Biochemist: What surface of the target does the binder cover? The target is the swarming motility protein YbiA from Flavobacterium, or possibly one domain of it, and the binder is a 74-residue minibinder.

Target sequence: MLKAAFSNYSVKLKGKTWKTSEHYFQAQKFENKNYQNLIANAASPMKAAELGRSRKEKIKQNWDNIKDNVMYEVLKAKFTQHQELKELLIQTKDAILVEHTENDSYWGDSGDGSGKNKLGKILMKIREEINEVNL

Starting binder sequence: MTETEALRRARRISERVKELLREAGYSPEQIDSFLFVVDPDDDTVRFIFFPGDSGFDPDEFRRVFLEAKAEVQQ

A model of the two together, with the target as the first chain:
């Protein structure tokens, strides 16, 4: 579970309020609107992630091409819509941010630093964009 | 900024935090990942704890983190 994606902060995107960024991210994997709504109504981000791993529904053919932007979009919204999160991110100044997990080599560091840390890189990019607005 | 020693230290601290939380009864899903922060100017390591799903005691987390950090930084 990705901590930045799973935190219990709602996010407003696509004309609705999503319980967490994980609900949004997992729902965007699918074209089927009923399945998107099932994910949106999940009781927890862990359940939303479980539904997002299902093979019963087809994922978008272009998902691998858009997933970075989907993650950026929802995290940008979350960190700008909640002042507490915005301040936490700004307080890190120019520090290196790392999603440390053994279970993810794309979004995280794979546990040993060999992973791509895409989540940490997206957060640092959002931090820079927030600071540019405040100039 | 170099990522070598400070990043390795942060990973060791994070792994020790996971061990201590597991012993305290947290589930694998609760302790799967952490976001850590490495200051490039003074090699300090901090964790950013984002309020997530229920089940974390923030005072217990703070104690566990300080214990892990002290063990690794000796």
């Amino acid at each position: 579970m990705l901590k930045a994606a799973f935190s219990n902060y709602s996010v407003k995107l696509k004309g609705k309020t999503w319980k967490t960024s994980e609900h949004y991210f997992q729902a965007q994997k699918f074209e089927n609107k009923n399945y998107q709504n099932l994910i949106a109504n999940a009781a927890s981000p862990m359940k939303a992630a479980e539904l997002g791993r299902s093979r019963k529904e087809k994922i978008k053919q272009n998902w691998d091409n858009i997933k970075d932007n989907v993650m950026y979009e929802v995290l940008k919204a979350k960190f700008t819509q909640h002042q507490e999160l915005k301040e936490l991110l700004i307080q890190t100044k120019d520090a290196i941010l790392v999603e440390h997990t053994e279970n993810d080599s794309y979004w995280g560091d794979s546990g040993d630093g060999s992973g791509k840390n895409k989540l940490g890189k997206i957060l640092m990019k959002i931090r820079e964009e927030i600071n540019e607005v405040n100039l | 900024m170099t990522e070598t020693e400070a990043l390795r230290r942060a990973r060791r601290i994070s792994e020790r935090v996971k061990e201590l939380l597991r012993e305290a009864g947290y589930s694998p899903e609760q302790i799967d990942s952490f976001l850590f922060v490495v200051d490039p100017d003074d090699d300090t390591v901090r964790f950013i704890f984002f309020p997530g799903d229920s089940g974390f005691d923030p005072d217990e987390f703070r104690r566990v983190f300080l214990e892990a950090k002290a063990e690794v930084q000796q």

Structural biologist: It covers an exposed strand and the helices and loops around it. Binder residues 34 to 38 pair with target residues I96 to H100 through backbone hydrogen bonds. The binder's first helix lies against target H100, while its loops reach the target's N-terminus and target F79 and L85. Every structure and effect here is predicted, and none rests on a binding measurement.

Biochemist: Does the mutant with F to H at position 34 of the binder enhance binding?

Structural biologist: No, it is predicted to reduce binding. Binder F34, on the pairing strand, packs against target K3 and shares a backbone hydrogen bond with target H100. Histidine keeps the bond but loses the packing, perhaps because a smaller, polar ring suits lysine's hydrocarbon stem less well. The starting design stays as the template, the best so far, on which each mutant is built.

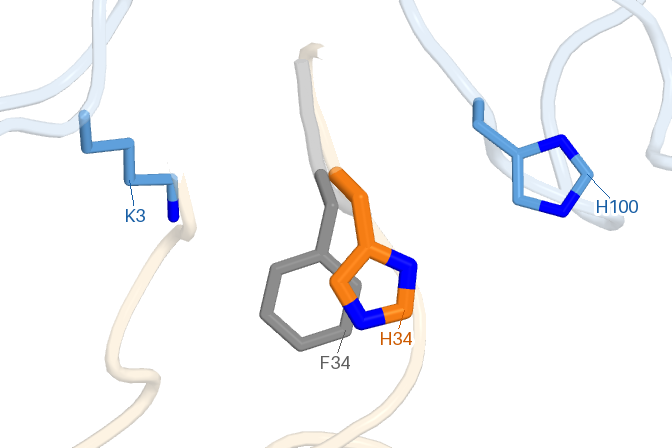
F to H at position 34 near target K3 and H100, with the old side chain gray, the new one orange and target residues blue. Dashes in these pictures mark polar contacts in a single prediction; the discussion ignores those that don't recur across predictions.

Biochemist: After D to N at position 39, does the binder bind more or less avidly?

Structural biologist: More avidly, the prediction suggests, so this becomes the template. Binder D39, on the same strand, only grazes target A95, and asparagine grazes both D94 and A95. Removing a negative charge near target D94 may ease repulsion. Elsewhere, binder E3 gains packing on target I96, and the backbone of binder P51 bonds to target Y9.

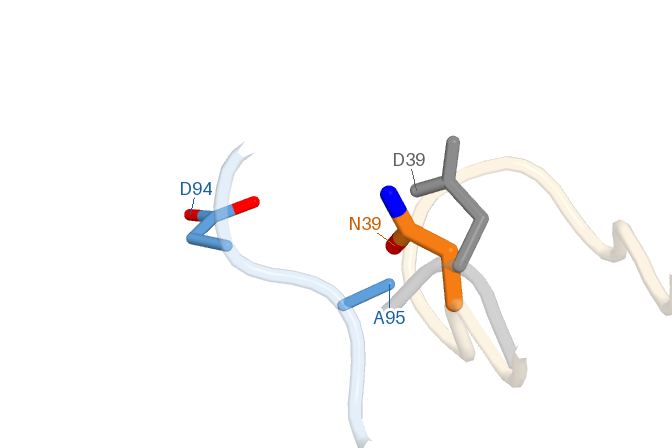
D to N at position 39, beside target D94 and A95.

Biochemist: Can you tell me whether F to I at position 34 improves or worsens binding?

Structural biologist: It worsens predicted binding greatly, and no reliable pose emerges. The aromatic ring that lay against target K3 is gone, which may matter in this template, but there are no new contacts to interpret.

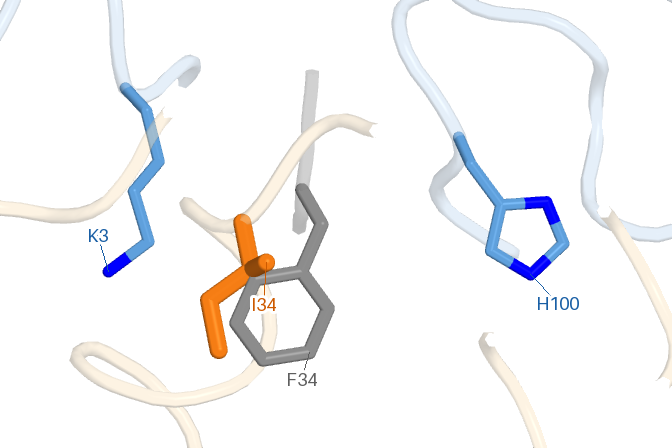
F to I at position 34, laid onto the earlier design's pose, with target K3 and H100.

Biochemist: Does pairing F to I at position 34 with V to L at position 38 enhance binding?

Structural biologist: No, predicted binding falls sharply, again without a dependable pose. These binder positions bond to target H100 and I96 at opposite ends of the strand pairing. The isoleucine alone already has this effect, so we learn little about the leucine.

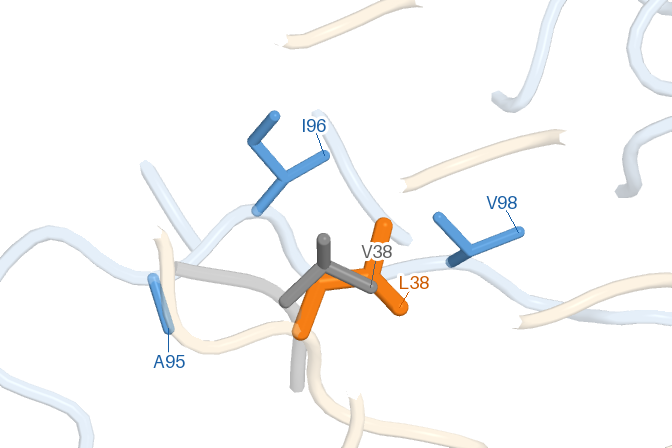
V to L at position 38, with target A95, I96 and V98.

Biochemist: After F to M at position 36, is binding more or less avid?

Structural biologist: More avid, as modelled, and the edit joins the template. In the middle of the binder strand, methionine keeps phenylalanine's backbone bond to target V98 and its packing on target V98 and H100. A flexible, nonpolar chain may fit between them more comfortably than a rigid ring, though the contacts themselves don't explain the gain.

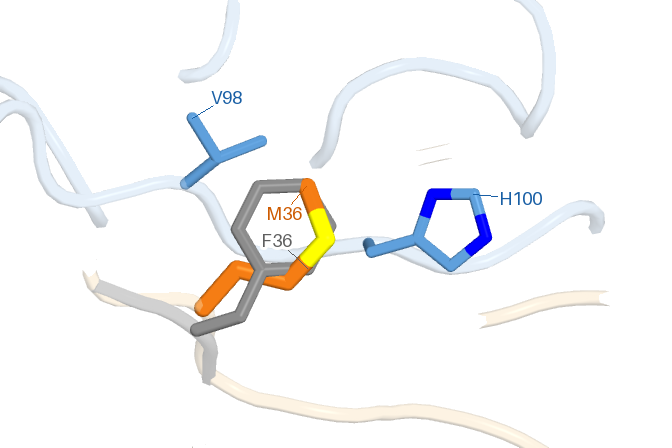
F to M at position 36, against target V98 and H100.

Biochemist: Does V to N at position 38 improve or worsen binding?

Structural biologist: It worsens it considerably in the prediction. The backbone bond to target I96 survives, but binder F50 loses its packing on target K3 and S7. Valine is nonpolar and favors strands, so asparagine may support this part of the binder less well.

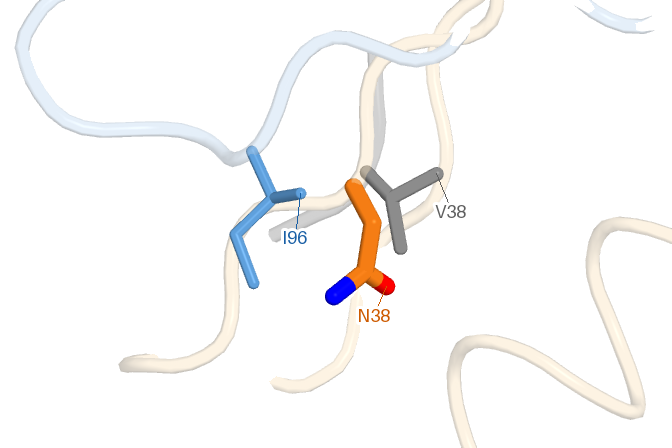
V to N at position 38, beside target I96.

Biochemist: Does the mutant with S to Y at position 33 and V to Y at position 38 enhance binding?

Structural biologist: No, computed binding is much weaker. Binder S33, in the loop before the strand, hydrogen-bonds to target M1, K3 and E99 and packs on T101. Tyrosine trades all that for packing on target K3 and S7. Binder Y38 keeps the backbone bond to target I96 and adds packing there. The lost polar network is a plausible cost, but either edit could be responsible.

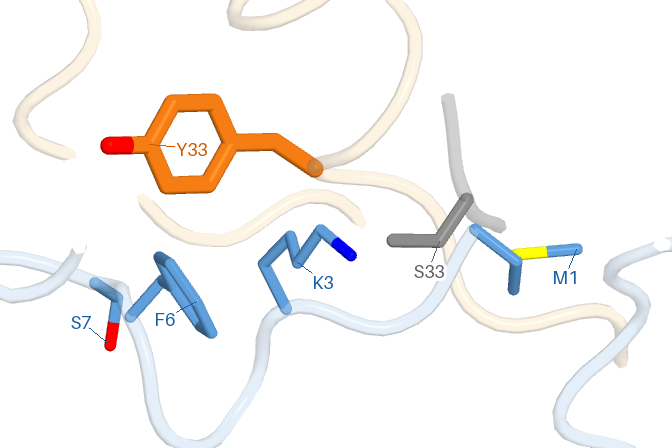
S to Y at position 33, with the old binder laid onto the new pose and target M1, K3, F6 and S7 drawn.

Biochemist: After V to L at position 38 alone, does the binder bind more or less avidly?

Structural biologist: Far less avidly, by the prediction. Leucine keeps the backbone bond and adds packing on target I96, while binder L7 loses its own contact with that residue. Being nonpolar is apparently not enough. With asparagine also faring badly, I infer that valine's compact, branched shape matters.

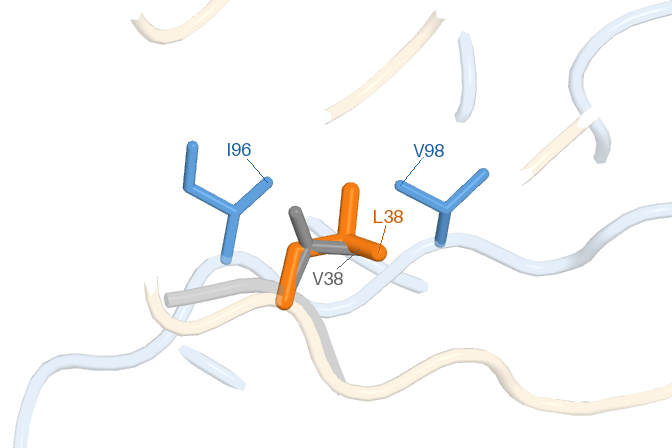
V to L at position 38, with target I96 and V98.

Biochemist: Can you tell me whether S to N at position 33 improves or worsens binding?

Structural biologist: It is expected to worsen it. Asparagine merely brushes target K3, giving up serine's hydrogen bonds. Its binder neighbors suffer too: D32 loses bonds to target M1 and T101, and F34 loses its backbone bond to target H100. The site seems to need a very small polar side chain.

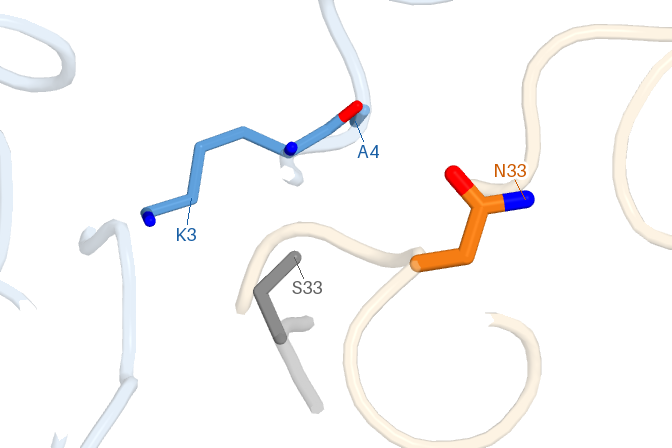
S to N at position 33, with the old binder laid onto the new pose and target K3 and A4 drawn.

Biochemist: Do V to S at position 38 and P to N at position 51 together enhance binding?

Structural biologist: No, they reduce predicted binding severely and leave no trustworthy pose. The binder loses its strand valine and a loop proline that rests on target Y9. That fits the sensitivity of position 38, though the two effects can't be separated.

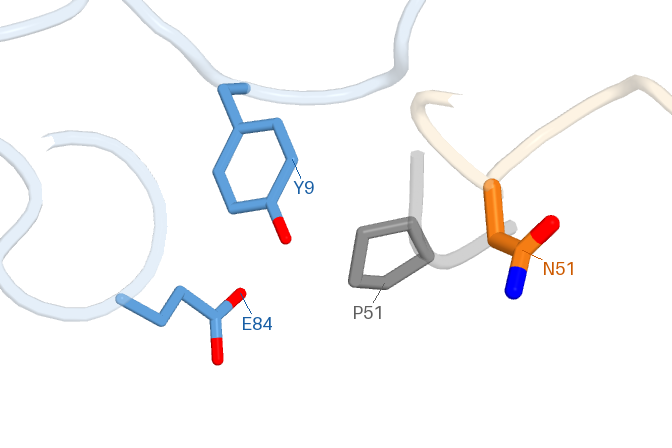
P to N at position 51, with target Y9 and E84.

Biochemist: After G to D at position 52 and D to F at position 53, is binding more or less avid?

Structural biologist: More avid, according to the model, and both edits enter the template. In this binder loop, G52 has no lasting target contact and D53 only skims target K3. Now D52 packs on target S7 and hydrogen-bonds to the backbone of target N8, while F53 lies against target M1, K3, F6 and S7. Binder D32 also gains a salt bridge to target K3. The ring probably covers nonpolar surface that aspartate could not, but neither edit can take the credit alone.

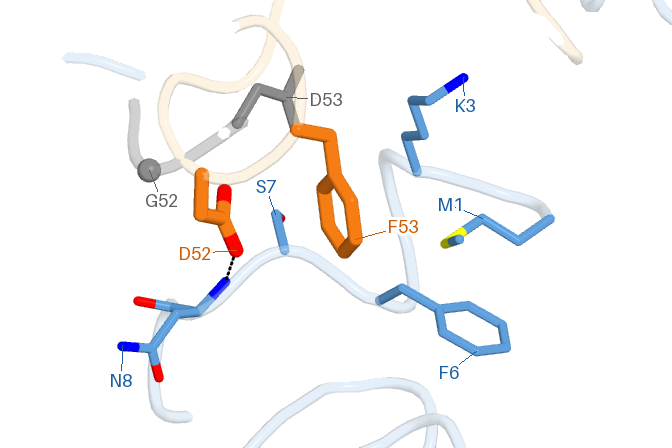
G to D at position 52 and D to F at position 53, with target M1, K3, F6, S7 and N8.

Biochemist: Do F to I at position 50 and F to N at position 53 improve or worsen binding?

Structural biologist: They worsen it in the prediction. Binder F50 sits against target K3, A4, S7, F79 and L85, whereas isoleucine makes only glancing contact with S7, Y9 and L85. Binder N53 gives up its predecessor's packing and just grazes target N8. Large rings seem to suit this patch, although their separate shares are unclear.

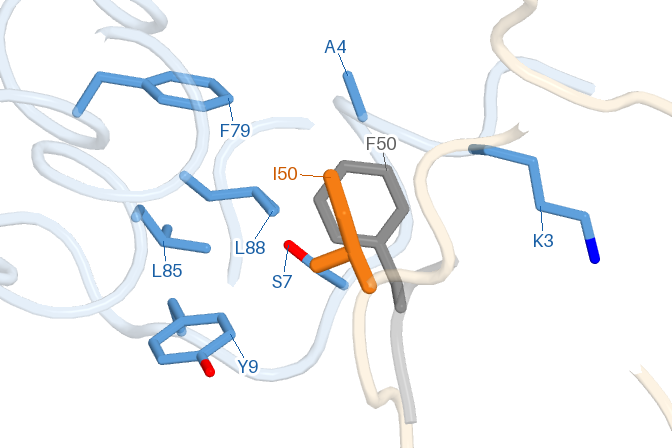
F to I at position 50, with target K3, A4, S7, Y9, F79, L85 and L88.

Biochemist: Does the mutant with A to K at position 24 enhance binding?

Structural biologist: No, modelled binding is reduced. Neither residue makes sustained target contact from this spot in the binder's first helix. Binder L7, E15 and E29 lose packing on target I96, H100 and M1, respectively, so the effect may be indirect, but the contacts don't show how.

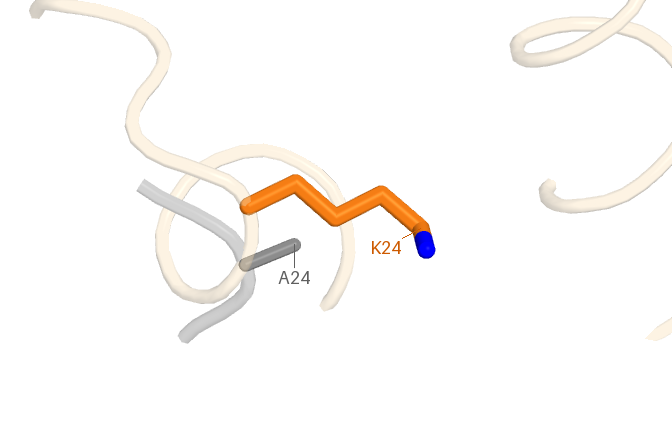
A to K at position 24, with no target residue close enough to be drawn.

Biochemist: After M to W at position 36, does the binder bind more or less avidly?

Structural biologist: Much less avidly, the computation suggests, with no credible pose. Methionine outdoes phenylalanine against target V98 and H100, and tryptophan is bulkier than either, so I suspect room is limited.

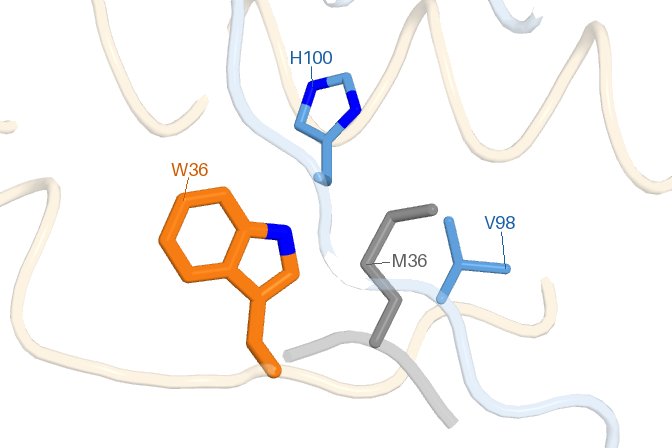
M to W at position 36, laid onto the earlier design's pose, with target V98 and H100.

Biochemist: Can you tell me whether F to I at position 34 with F to T at position 50 improves or worsens binding?

Structural biologist: It worsens predicted binding. Binder I34 keeps the backbone bond to target H100, which is phenylalanine's only steady contact there in the current template. Binder T50 loses all the packing around target A4, F79 and L85. That looks like a cost of a small polar side chain, but the edit isn't isolated.

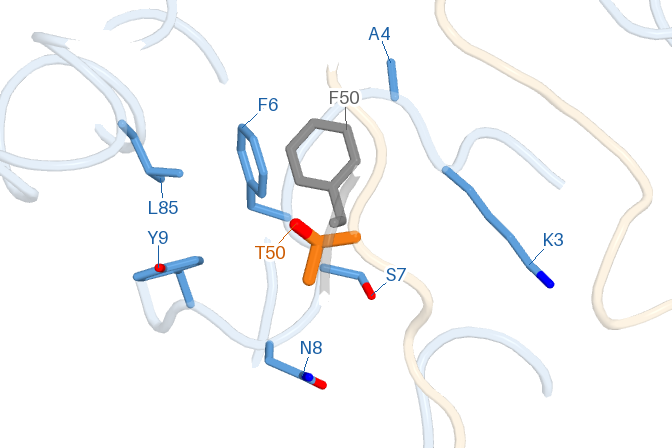
F to T at position 50, with target K3, A4, F6, S7, N8, Y9 and L85.

Biochemist: Does F to I at position 34 with A to R at position 70 enhance binding?

Structural biologist: No, binding is predicted to drop. Position 70, in the binder's second helix, has no stable target contact before or after. Binder I34 again holds its backbone bond, while binder L7 and F53 lose packing on target I96 and S7, respectively. The cause is unclear. A pose survives with I34 this time, possibly because the loop around F53 offers extra support.

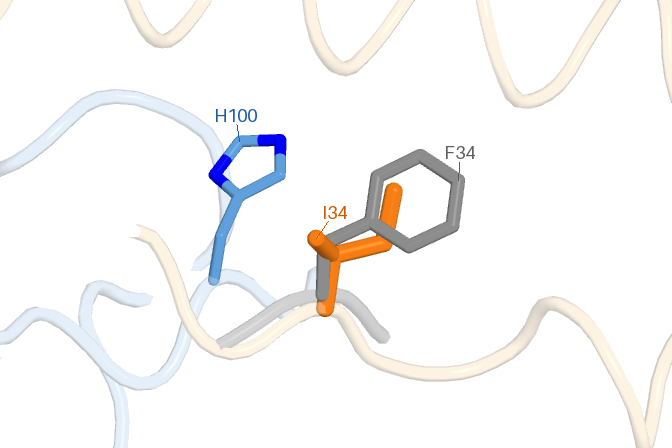
F to I at position 34, beside target H100.

Biochemist: After S to N at position 33 and P to Y at position 51, is binding more or less avid?

Structural biologist: Far less avid in the model, and the pose shifts. Binder N33 retains contact with target E99 and T101 but loses serine's bonds to M1 and K3. Binder P51 only brushes target Y9, and tyrosine similarly skims target A5, S7 and M46. The hold on the target's N-terminus seems to loosen, though either edit may contribute.

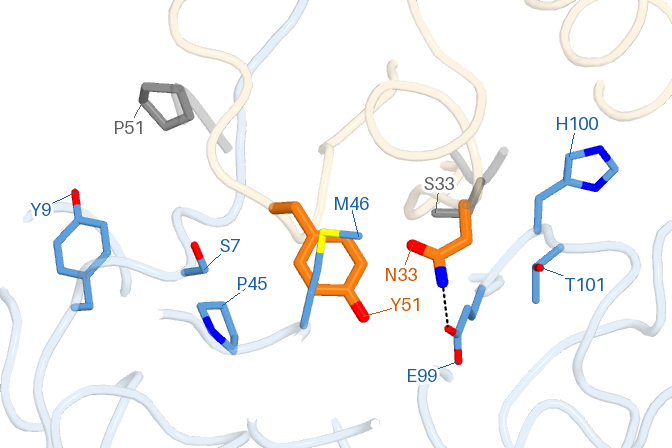
S to N at position 33 and P to Y at position 51, with target S7, Y9, P45, M46, E99, H100 and T101.

Biochemist: Which design is best overall?

Structural biologist: The template carrying F to M at position 36, D to N at position 39, G to D at position 52 and D to F at position 53. Its predicted binding is far better than the starting design's, and its interface is modelled with confidence.

Final binder sequence: MTETEALRRARRISERVKELLREAGYSPEQIDSFLMVVNPDDDTVRFIFFPDFSGFDPDEFRRVFLEAKAEVQQ

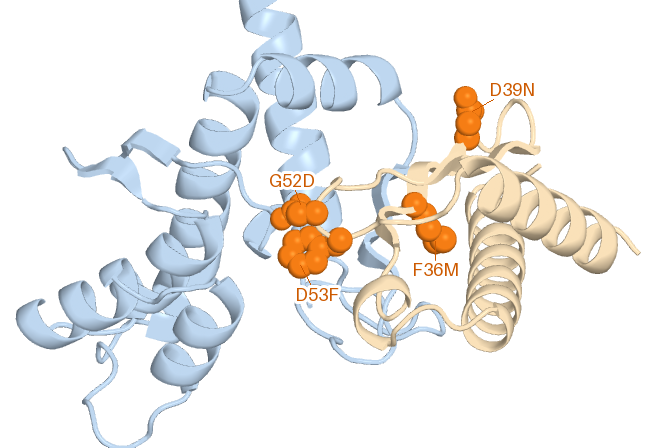
The whole final complex, with the target pale blue, the binder pale orange and side chains that differ from the start as orange spheres.

Biochemist: So what does this target want from a binder?

Structural biologist: The predictions favor a strand paired with target I96, V98 and H100. Along that binder strand, they prefer phenylalanine at 34, flexible methionine at 36, compact valine at 38, and neutral asparagine at 39 near target D94. Just before it, a small serine at 33 bonds to target M1, K3 and E99. They also favor aromatic rings at binder positions 50 and 53, covering the target's N-terminal residues and F79 and L85, with aspartate at 52 reaching target N8, though these loop preferences come from combined edits.

They argue against tryptophan at 36, larger residues at 33, and replacing V38 or the rings at 34, 50 and 53. Even lysine at 24, away from the target, carries a predicted cost.